# Reshaping a Minibinder on a Methionine-Rich Groove, One Mutation at a Time

A phenylalanine on a strand is the landmark of this site. Beside it, methionines and leucines line a greasy groove, and an arginine adds positive charge at the edge. The target is a bacterial DUF3303 domain-containing protein, and the binder is a small protein of 94 residues. In each round, a mutation is made in the best design so far, called the parent sequence.

Target: MRMMMKMQLDTAAGSRAIADGSLPKLMQDTMGRLQPEAAYFGPDDGVRTAFIVFDLKDPSQLPSISEPLFSSVNAKITLFPVMNQEDLQKGLQELASS

Starting binder: SSRRSQVFTLIFLLFLLAVDDDDGSSSDLYFEVTPEDPDTVDVRIADDDGEETESSLPPDDVDEVAAKILEMAKALGFDVENLEEAFEAFAESQ

Structure prediction before any mutation:
């Protein structure tokens, strides 16, 4: 299932992870788990925000994705399904034949 | 970790580290990492003034990918001193 993860990192926790050298490995492990299709980074409501598009193969993957981010950088995470153009065209075709 | 995941990691590190620029730019950075083919991604970096740089990053050596991303950040006027250390550490861990 194609998902969007909206992620906002706590500034103080992020700065500490930079200072102790743990941030690169945390990000590498997260990107390895997600295998993103696409990502968008920028301010949202004045907060540095990442929007990461990935395939959630099974809900049981969520603790492995989320817990390292919660515990290490006190991340705020929101997850919701999204469509690319193909997904939308398929959905509209199925709607038209129902 | 795939080479595509390395690009996402480096861009995420750039996003987190480049924000401590106190002088020369009051601009926020915007990053887009989108698919181009199975192992290649398109990376676009823009500031809030509309200045931007864009490159296609193929499955190259991680040192070459890191150098390209740093070059893109420098082209937008960012001080990359802290980024160079983080990128070198990441590349060595690969």
């Amino acid at each position: 299932m194609r998902m969007m993860m909206k992620m906002q990192l706590d500034t103080a926790a992020g700065s500490r992870a930079i200072a102790d050298g743990s941030l690169p490995k945390l990000m590498q492990d997260t990107m390895g788990r997600l295998q993103p299709e696409a990502a968008y980074f920028g301010p949202d409501d004045g907060v540095r925000t990442a929007f990461i598009v990935f395939d959630l193969k099974d809900p049981s993957q969520l603790p492995s994705i989320s817990e390292p981010l919660f515990s290490s950088v006190n991340a705020k995470i929101t997850l919701f399904p999204v469509m690319n153009q193909e997904d939308l065209q398929k959905g509209l075709q199925e709607l038209a034949s129902s | 970790s795939s080479r595509r995941s390395q690009v996402f990691t480096l861009i995420f590190l750039l996003f987190l580290l480049a924000v401590d620029d106190d002088d020369g730019s009051s601009s926020d950075l915007y990053f887009e990492v989108t698919p181009e083919d199975p192992d290649t991604v398109d990376v676009r970096i823009a500031d809030d003034d509309g200045e931007e740089t864009e490159s296609s990053l193929p499955p190259d050596d991680v040192d070459e990918v890191a150098a390209k991303i740093l070059e893109m950040a420098k082209a937008l006027g960012f001080d990359v001193e802290n980024l160079e250390e983080a990128f070198e550490a990441f590349a060595e861990s690969q």

The landmark is the target's Phe41. The binder's first helix lies over the groove, while its first strand pairs with the target strand that carries Phe41. Both the structures and the outcomes are computed: a model's prediction, not a laboratory assay, decides how each mutation fares.

## Round 1: F12L

Phe12 sits in the binder's first helix, with its ring in the groove against the target's Met7, Leu9, Met27, Met31, Phe41 and Ala50. The mutation swaps the ring for leucine's smaller, nonaromatic side chain.

F12L scores far below the parent sequence, which stays unchanged. The model no longer settles on a reliable placement, so there are no new contacts to read. Leucine is still greasy, so the likely problem is lost size and aromatic surface.

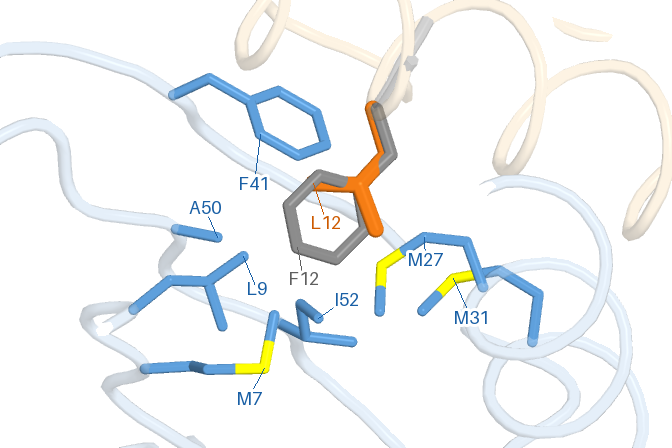
F12L in close-up, with the old side chain gray, the new one orange, and the target's Met7, Leu9, Met27, Met31, Phe41, Ala50 and Ile52 blue. Throughout, dashed lines are the polar contacts of just the one model drawn; the text follows the consensus of the predictions, so the two can differ.

## Round 2: F15Y

Phe15, one helical turn along from Phe12, lies against the target's Phe41, Gly42, Arg48 and Thr49. Tyrosine keeps the ring and adds a hydroxyl.

The mutation is expected to enhance affinity, and F15Y joins the parent sequence. Tyr15 still covers Phe41, Gly42 and Arg48, and its side chain now hydrogen-bonds to the backbone of Gly42 and Thr49. A plausible reading is that the hydroxyl finds polar partners while the ring keeps most of its packing.

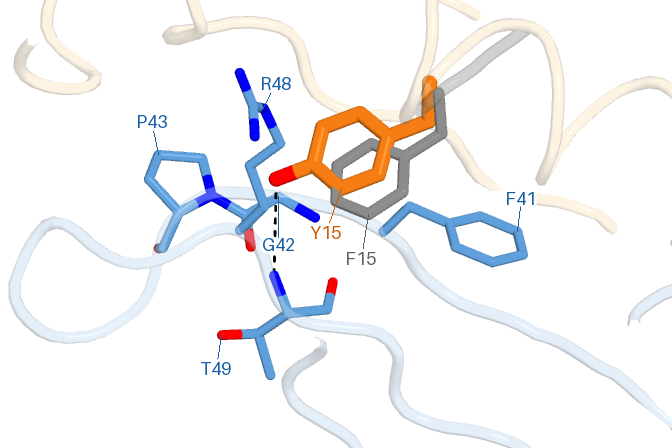
F15Y in close-up, with the target's Phe41, Gly42, Pro43, Arg48 and Thr49.

## Round 3: S5V

Ser5, near the start of the first helix, rests against the target's Met31. Valine is bulkier and has no hydroxyl.

S5V is expected to be a weaker binder, so serine stays. Val5 keeps Met31 and also reaches the target's Gly32, while the binder's Ser26 gains a hydrogen bond to Arg48. More contact does not bring a better result here; perhaps the added bulk fits poorly.

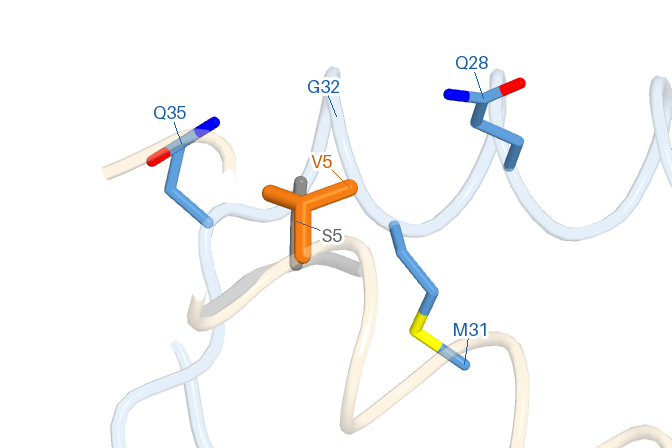
S5V in close-up, with the target's Gln28, Met31, Gly32 and Gln35.

## Round 4: L13V

Leu13, on the first helix, packs against the target's Leu23, Pro24 and Met27. Valine is also nonpolar, but shorter.

This mutation is expected to hurt badly, and the parent sequence keeps Leu13. No dependable pose emerges, so the new contacts are unknown. Valine's shorter reach may leave this greasy patch poorly filled.

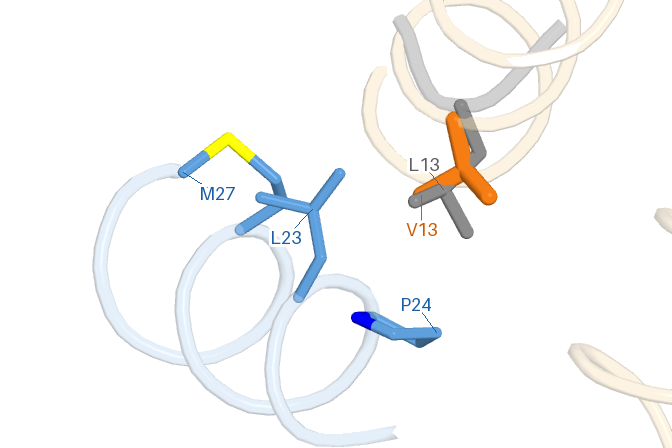
L13V in close-up, with the target's Leu23, Pro24 and Met27.

## Round 5: V33M

Val33 lies in the binder's first strand, where its backbone pairs with the backbone of the target's Ala39. Methionine offers a longer, more flexible side chain.

V33M falls far below the parent sequence and is not carried forward. The model cannot place the complex with confidence, so it is unclear whether the strand pairing survives. Since both residues are nonpolar, methionine's extra length is the likelier difficulty.

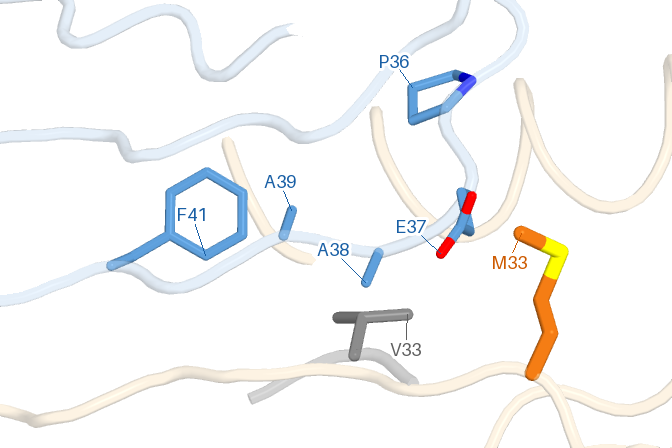
V33M laid onto the earlier design's pose, with the target's Pro36, Glu37, Ala38, Ala39 and Phe41.

## Round 6: I11W

Ile11, on the first helix, packs against the landmark, Phe41. Tryptophan would put a much larger aromatic side chain there.

I11W is expected to reduce affinity sharply, and isoleucine remains. Again the prediction yields no trustworthy arrangement. An aromatic partner for Phe41 sounds attractive, but tryptophan is probably too large for this position.

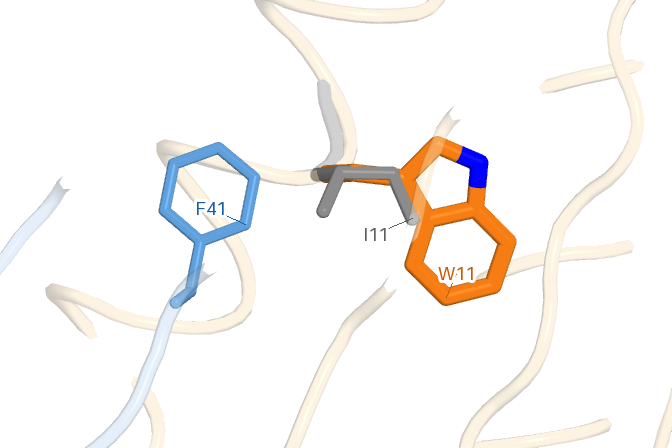
I11W in close-up, with the target's Phe41.

## Round 7: P35V

Pro35, in the binder's first strand, packs against the target's Glu37. Proline has no backbone N–H to offer a hydrogen bond; valine does.

P35V scores level with the parent sequence, so proline is kept. Val35 still packs on Glu37 and adds a backbone-to-backbone hydrogen bond with it. Elsewhere, the binder's Phe12 gains contact with the target's Leu9, while Thr34 loses its packing on Tyr40. The gains and the loss may roughly cancel.

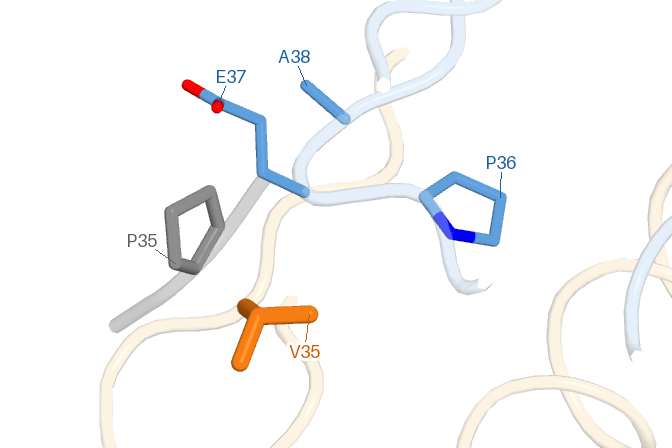
P35V in close-up, with the target's Pro36, Glu37 and Ala38.

## Round 8: L13K

Round 8 returns to Leu13 and its greasy neighbors, the target's Leu23, Pro24 and Met27. Lysine is long, but ends in a positive charge.

L13K is expected to be a much weaker binder, and Leu13 stays. As with valine here, no convincing pose results. Lysine has the length valine lacks, but its charge is a likely poor match for nonpolar surroundings.

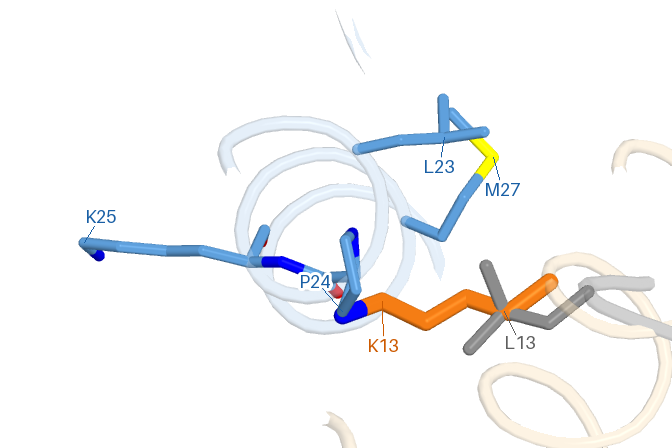
L13K laid onto the earlier design's pose, with the target's Leu23, Pro24, Lys25 and Met27.

## Round 9: F8T

Phe8, on the first helix, covers the target's Met31, Pro36, Ala38 and Ala39. Threonine is much smaller and carries a hydroxyl.

The mutation scores far below the parent sequence and is dropped. Thr8 keeps Met31 and Pro36 but loses both alanines. The binder's Ser5 and Ser93 gain hydrogen bonds, to the backbone of Met31 and to Gln28, while Tyr15 loses its bond to the backbone of Thr49. The new polar contacts probably do not replace the lost greasy surface.

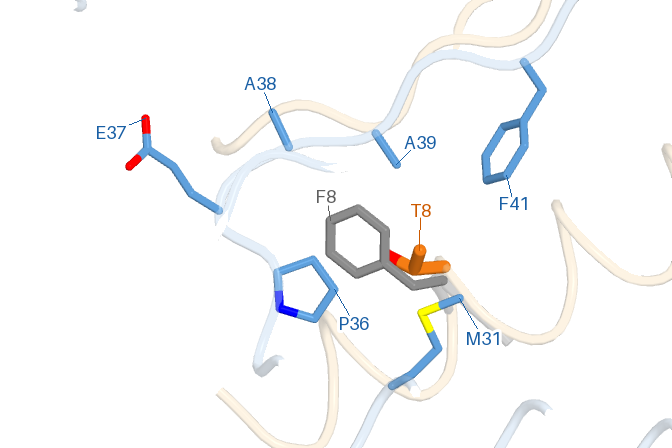
F8T in close-up, with the target's Met31, Pro36, Glu37, Ala38, Ala39 and Phe41.

## Round 10: F8Y

The same Phe8 now becomes tyrosine, which keeps the ring and adds only a hydroxyl, the same change made at position 15.

Here it is expected to hurt severely, and phenylalanine stays. Tyr8 still packs on Met31, Pro36 and Ala39 and hydrogen-bonds to the backbone of Pro36, but contact with Ala38 is gone. The binder's Thr34 also leaves Tyr40. Both replacements at this position add a hydroxyl and lose Ala38, which suggests that the spot prefers a wholly nonpolar ring.

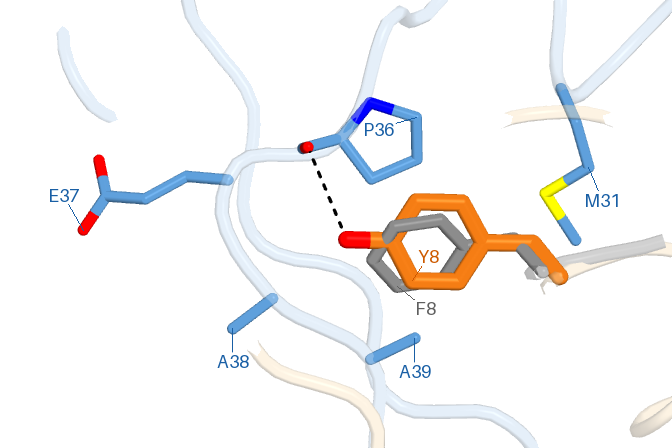
F8Y in close-up, with the target's Met31, Pro36, Glu37, Ala38 and Ala39.

## Round 11: Y30V

Tyr30, in the binder's first strand, packs against the target's Pro43. Valine is smaller and has no ring.

Y30V scores below the parent sequence, so tyrosine remains. Val30 makes no lasting contact with the target. Nearby, Thr9 trades its packing on Met27 and Gln28 for Pro24 and a bond to the backbone of Gln28, Phe12 loses Met31, and the backbone of Ser1 bonds to Gln35. The lost aromatic surface is a likely part of the cost.

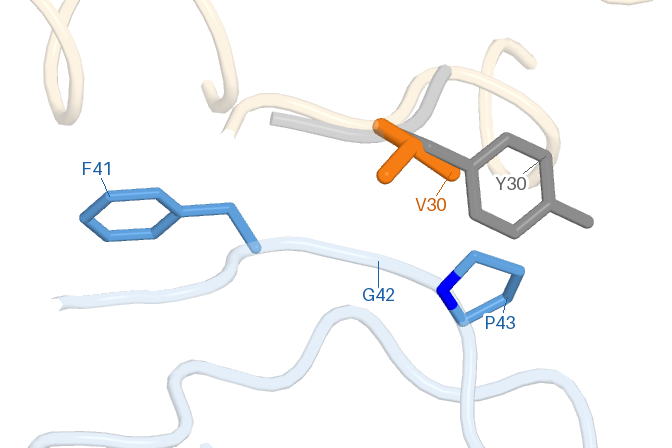
Y30V in close-up, with the target's Phe41, Gly42 and Pro43.

## Round 12: L29P

Leu29 sits in the loop just before that strand, only grazing the target's Phe41, Gly42 and Pro43. Proline is more rigid and less bulky.

L29P is expected to be a stronger binder, and it enters the parent sequence beside F15Y. Pro29 grazes the same residues as before. Farther away, the backbone of Leu16 gains a hydrogen bond to Arg48, while Tyr30 loses its packing on Pro43. These contacts do not clearly explain the improvement.

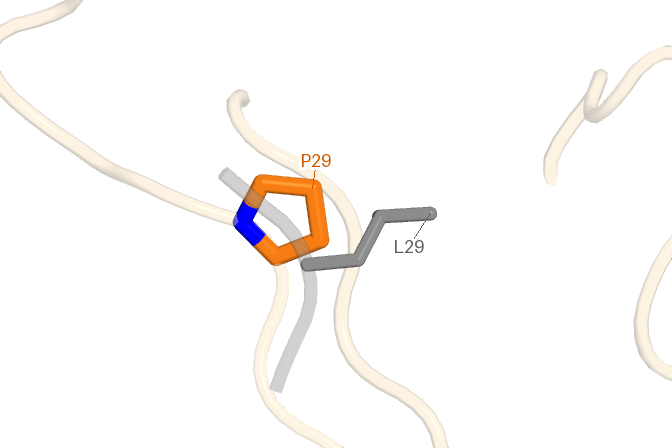
L29P in close-up, where no target residue is near enough to be drawn.

## Round 13: S5A

In the current parent sequence, Ser5 packs on the target's Met31 and hydrogen-bonds to that residue's backbone and to Gln35. Alanine is small but cannot make these side-chain bonds.

S5A is predicted to bind about as well as its parent, so serine is retained. Ala5 keeps only the packing on Met31. The lost bonds seem to matter little in the prediction, whereas bulkier valine fared worse here.

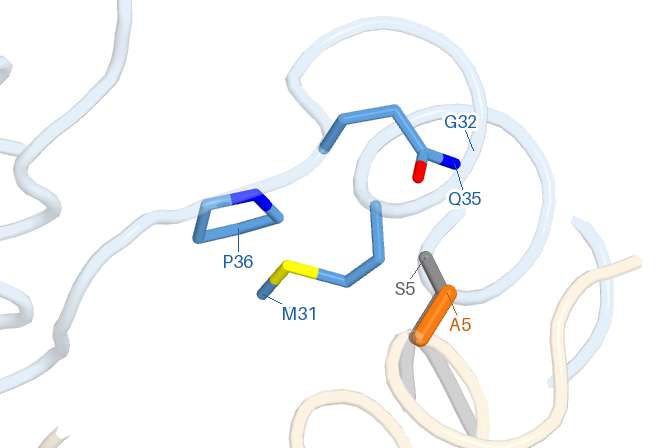
S5A in close-up, with the target's Met31, Gly32, Gln35 and Pro36.

## Round 14: D28E

Asp28, in the loop before the first strand, packs on the target's Pro43. Glutamate has the same charge on a slightly longer side chain.

The mutation is expected neither to help nor to hurt appreciably, and aspartate stays. Glu28 packs on Pro43 just as before, fitting so mild a change.

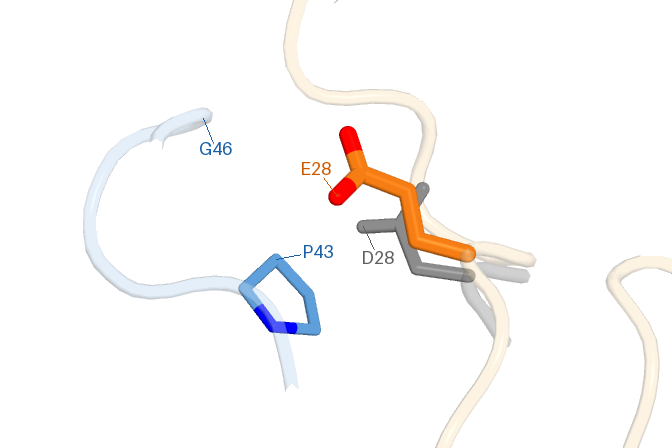
D28E in close-up, with the target's Pro43 and Gly46.

## Round 15: L16Y

Leu16, on the first helix, packs on the target's Leu9, and its backbone hydrogen-bonds to Arg48. Tyrosine is larger and aromatic.

L16Y scores above the parent sequence and is carried forward with F15Y and L29P. Tyr16 keeps both interactions and spreads over Gly14, Ile18, Leu23 and Arg48. Elsewhere, Thr9 gains a bond to Gln28 and Phe12 gains Leu9, while Ser5 loses Gln35 and Gln94 loses Gln28. The broader ring contact is the likely benefit.

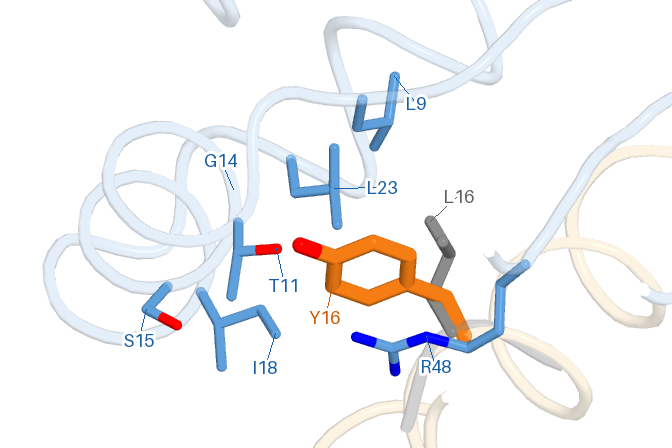
L16Y in close-up, with the target's Leu9, Thr11, Gly14, Ser15, Ile18, Leu23 and Arg48.

## Round 16: F31I

Phe31, in the binder's first strand, packs on the target's Phe41 and pairs with it backbone to backbone. Isoleucine is nonpolar but lacks the ring.

F31I scores about the same as the parent sequence, so phenylalanine stays. Ile31 keeps both the packing and the pairing, which may be why the ring is not missed.

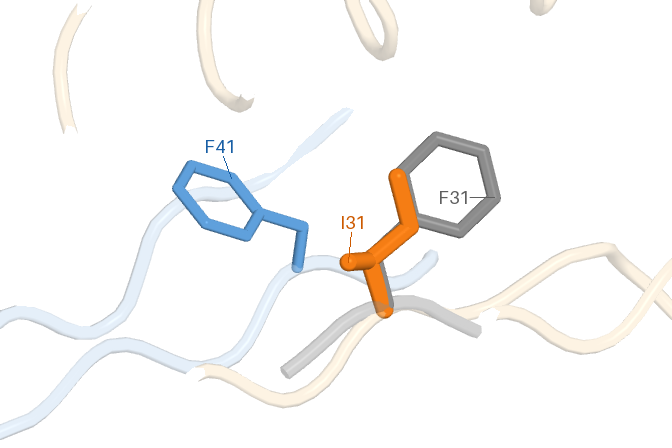
F31I in close-up, with the target's Phe41.

## The final design

The best design carries F15Y, L29P and L16Y, and is predicted to be a far stronger binder than the starting one.

Final binder: SSRRSQVFTLIFLLYYLAVDDDDGSSSDPYFEVTPEDPDTVDVRIADDDGEETESSLPPDDVDEVAAKILEMAKALGFDVENLEEAFEAFAESQ

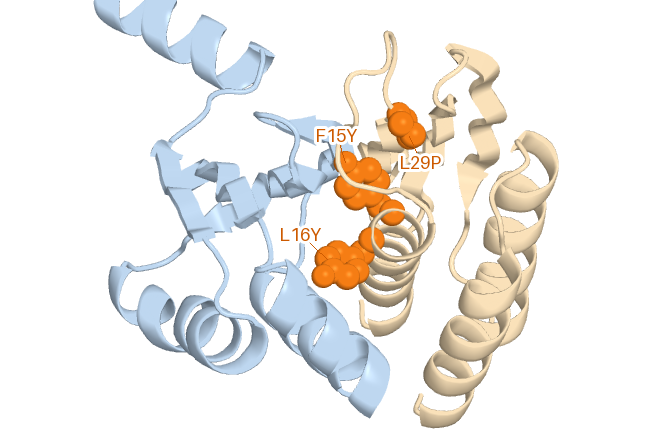
The whole final complex, with the target pale blue, the binder pale orange, and the side chains that differ from the start shown as orange spheres.

## What this target wants from a binder

The predictions favor a helix that fills the groove with well-sized nonpolar side chains. Phe12 suits the methionine-lined center, and Leu13 suits Leu23 and Pro24; shortening either, or placing a charge at 13, is best avoided. Phe8 should stay a plain phenylalanine against Met31, Pro36 and the alanines. Ile11 faces Phe41, where tryptophan appears too big.

Tyrosine is favored at 15, where it can reach the backbone of Gly42, and at 16, where it covers Leu9, Ile18, Leu23 and Arg48. Position 8 shows that the hydroxyl is not welcome everywhere. Position 5 favors a small residue, serine or alanine, over valine.

On the strand, Val33 should not be lengthened to methionine, while positions 31 and 35 tolerate the nonpolar swaps tried. Tyr30 is preferred to valine, though its contact with Pro43 is not essential, since L29P improves the prediction without it. Proline at 29 is favored for reasons the contacts leave open, and either acid serves at 28.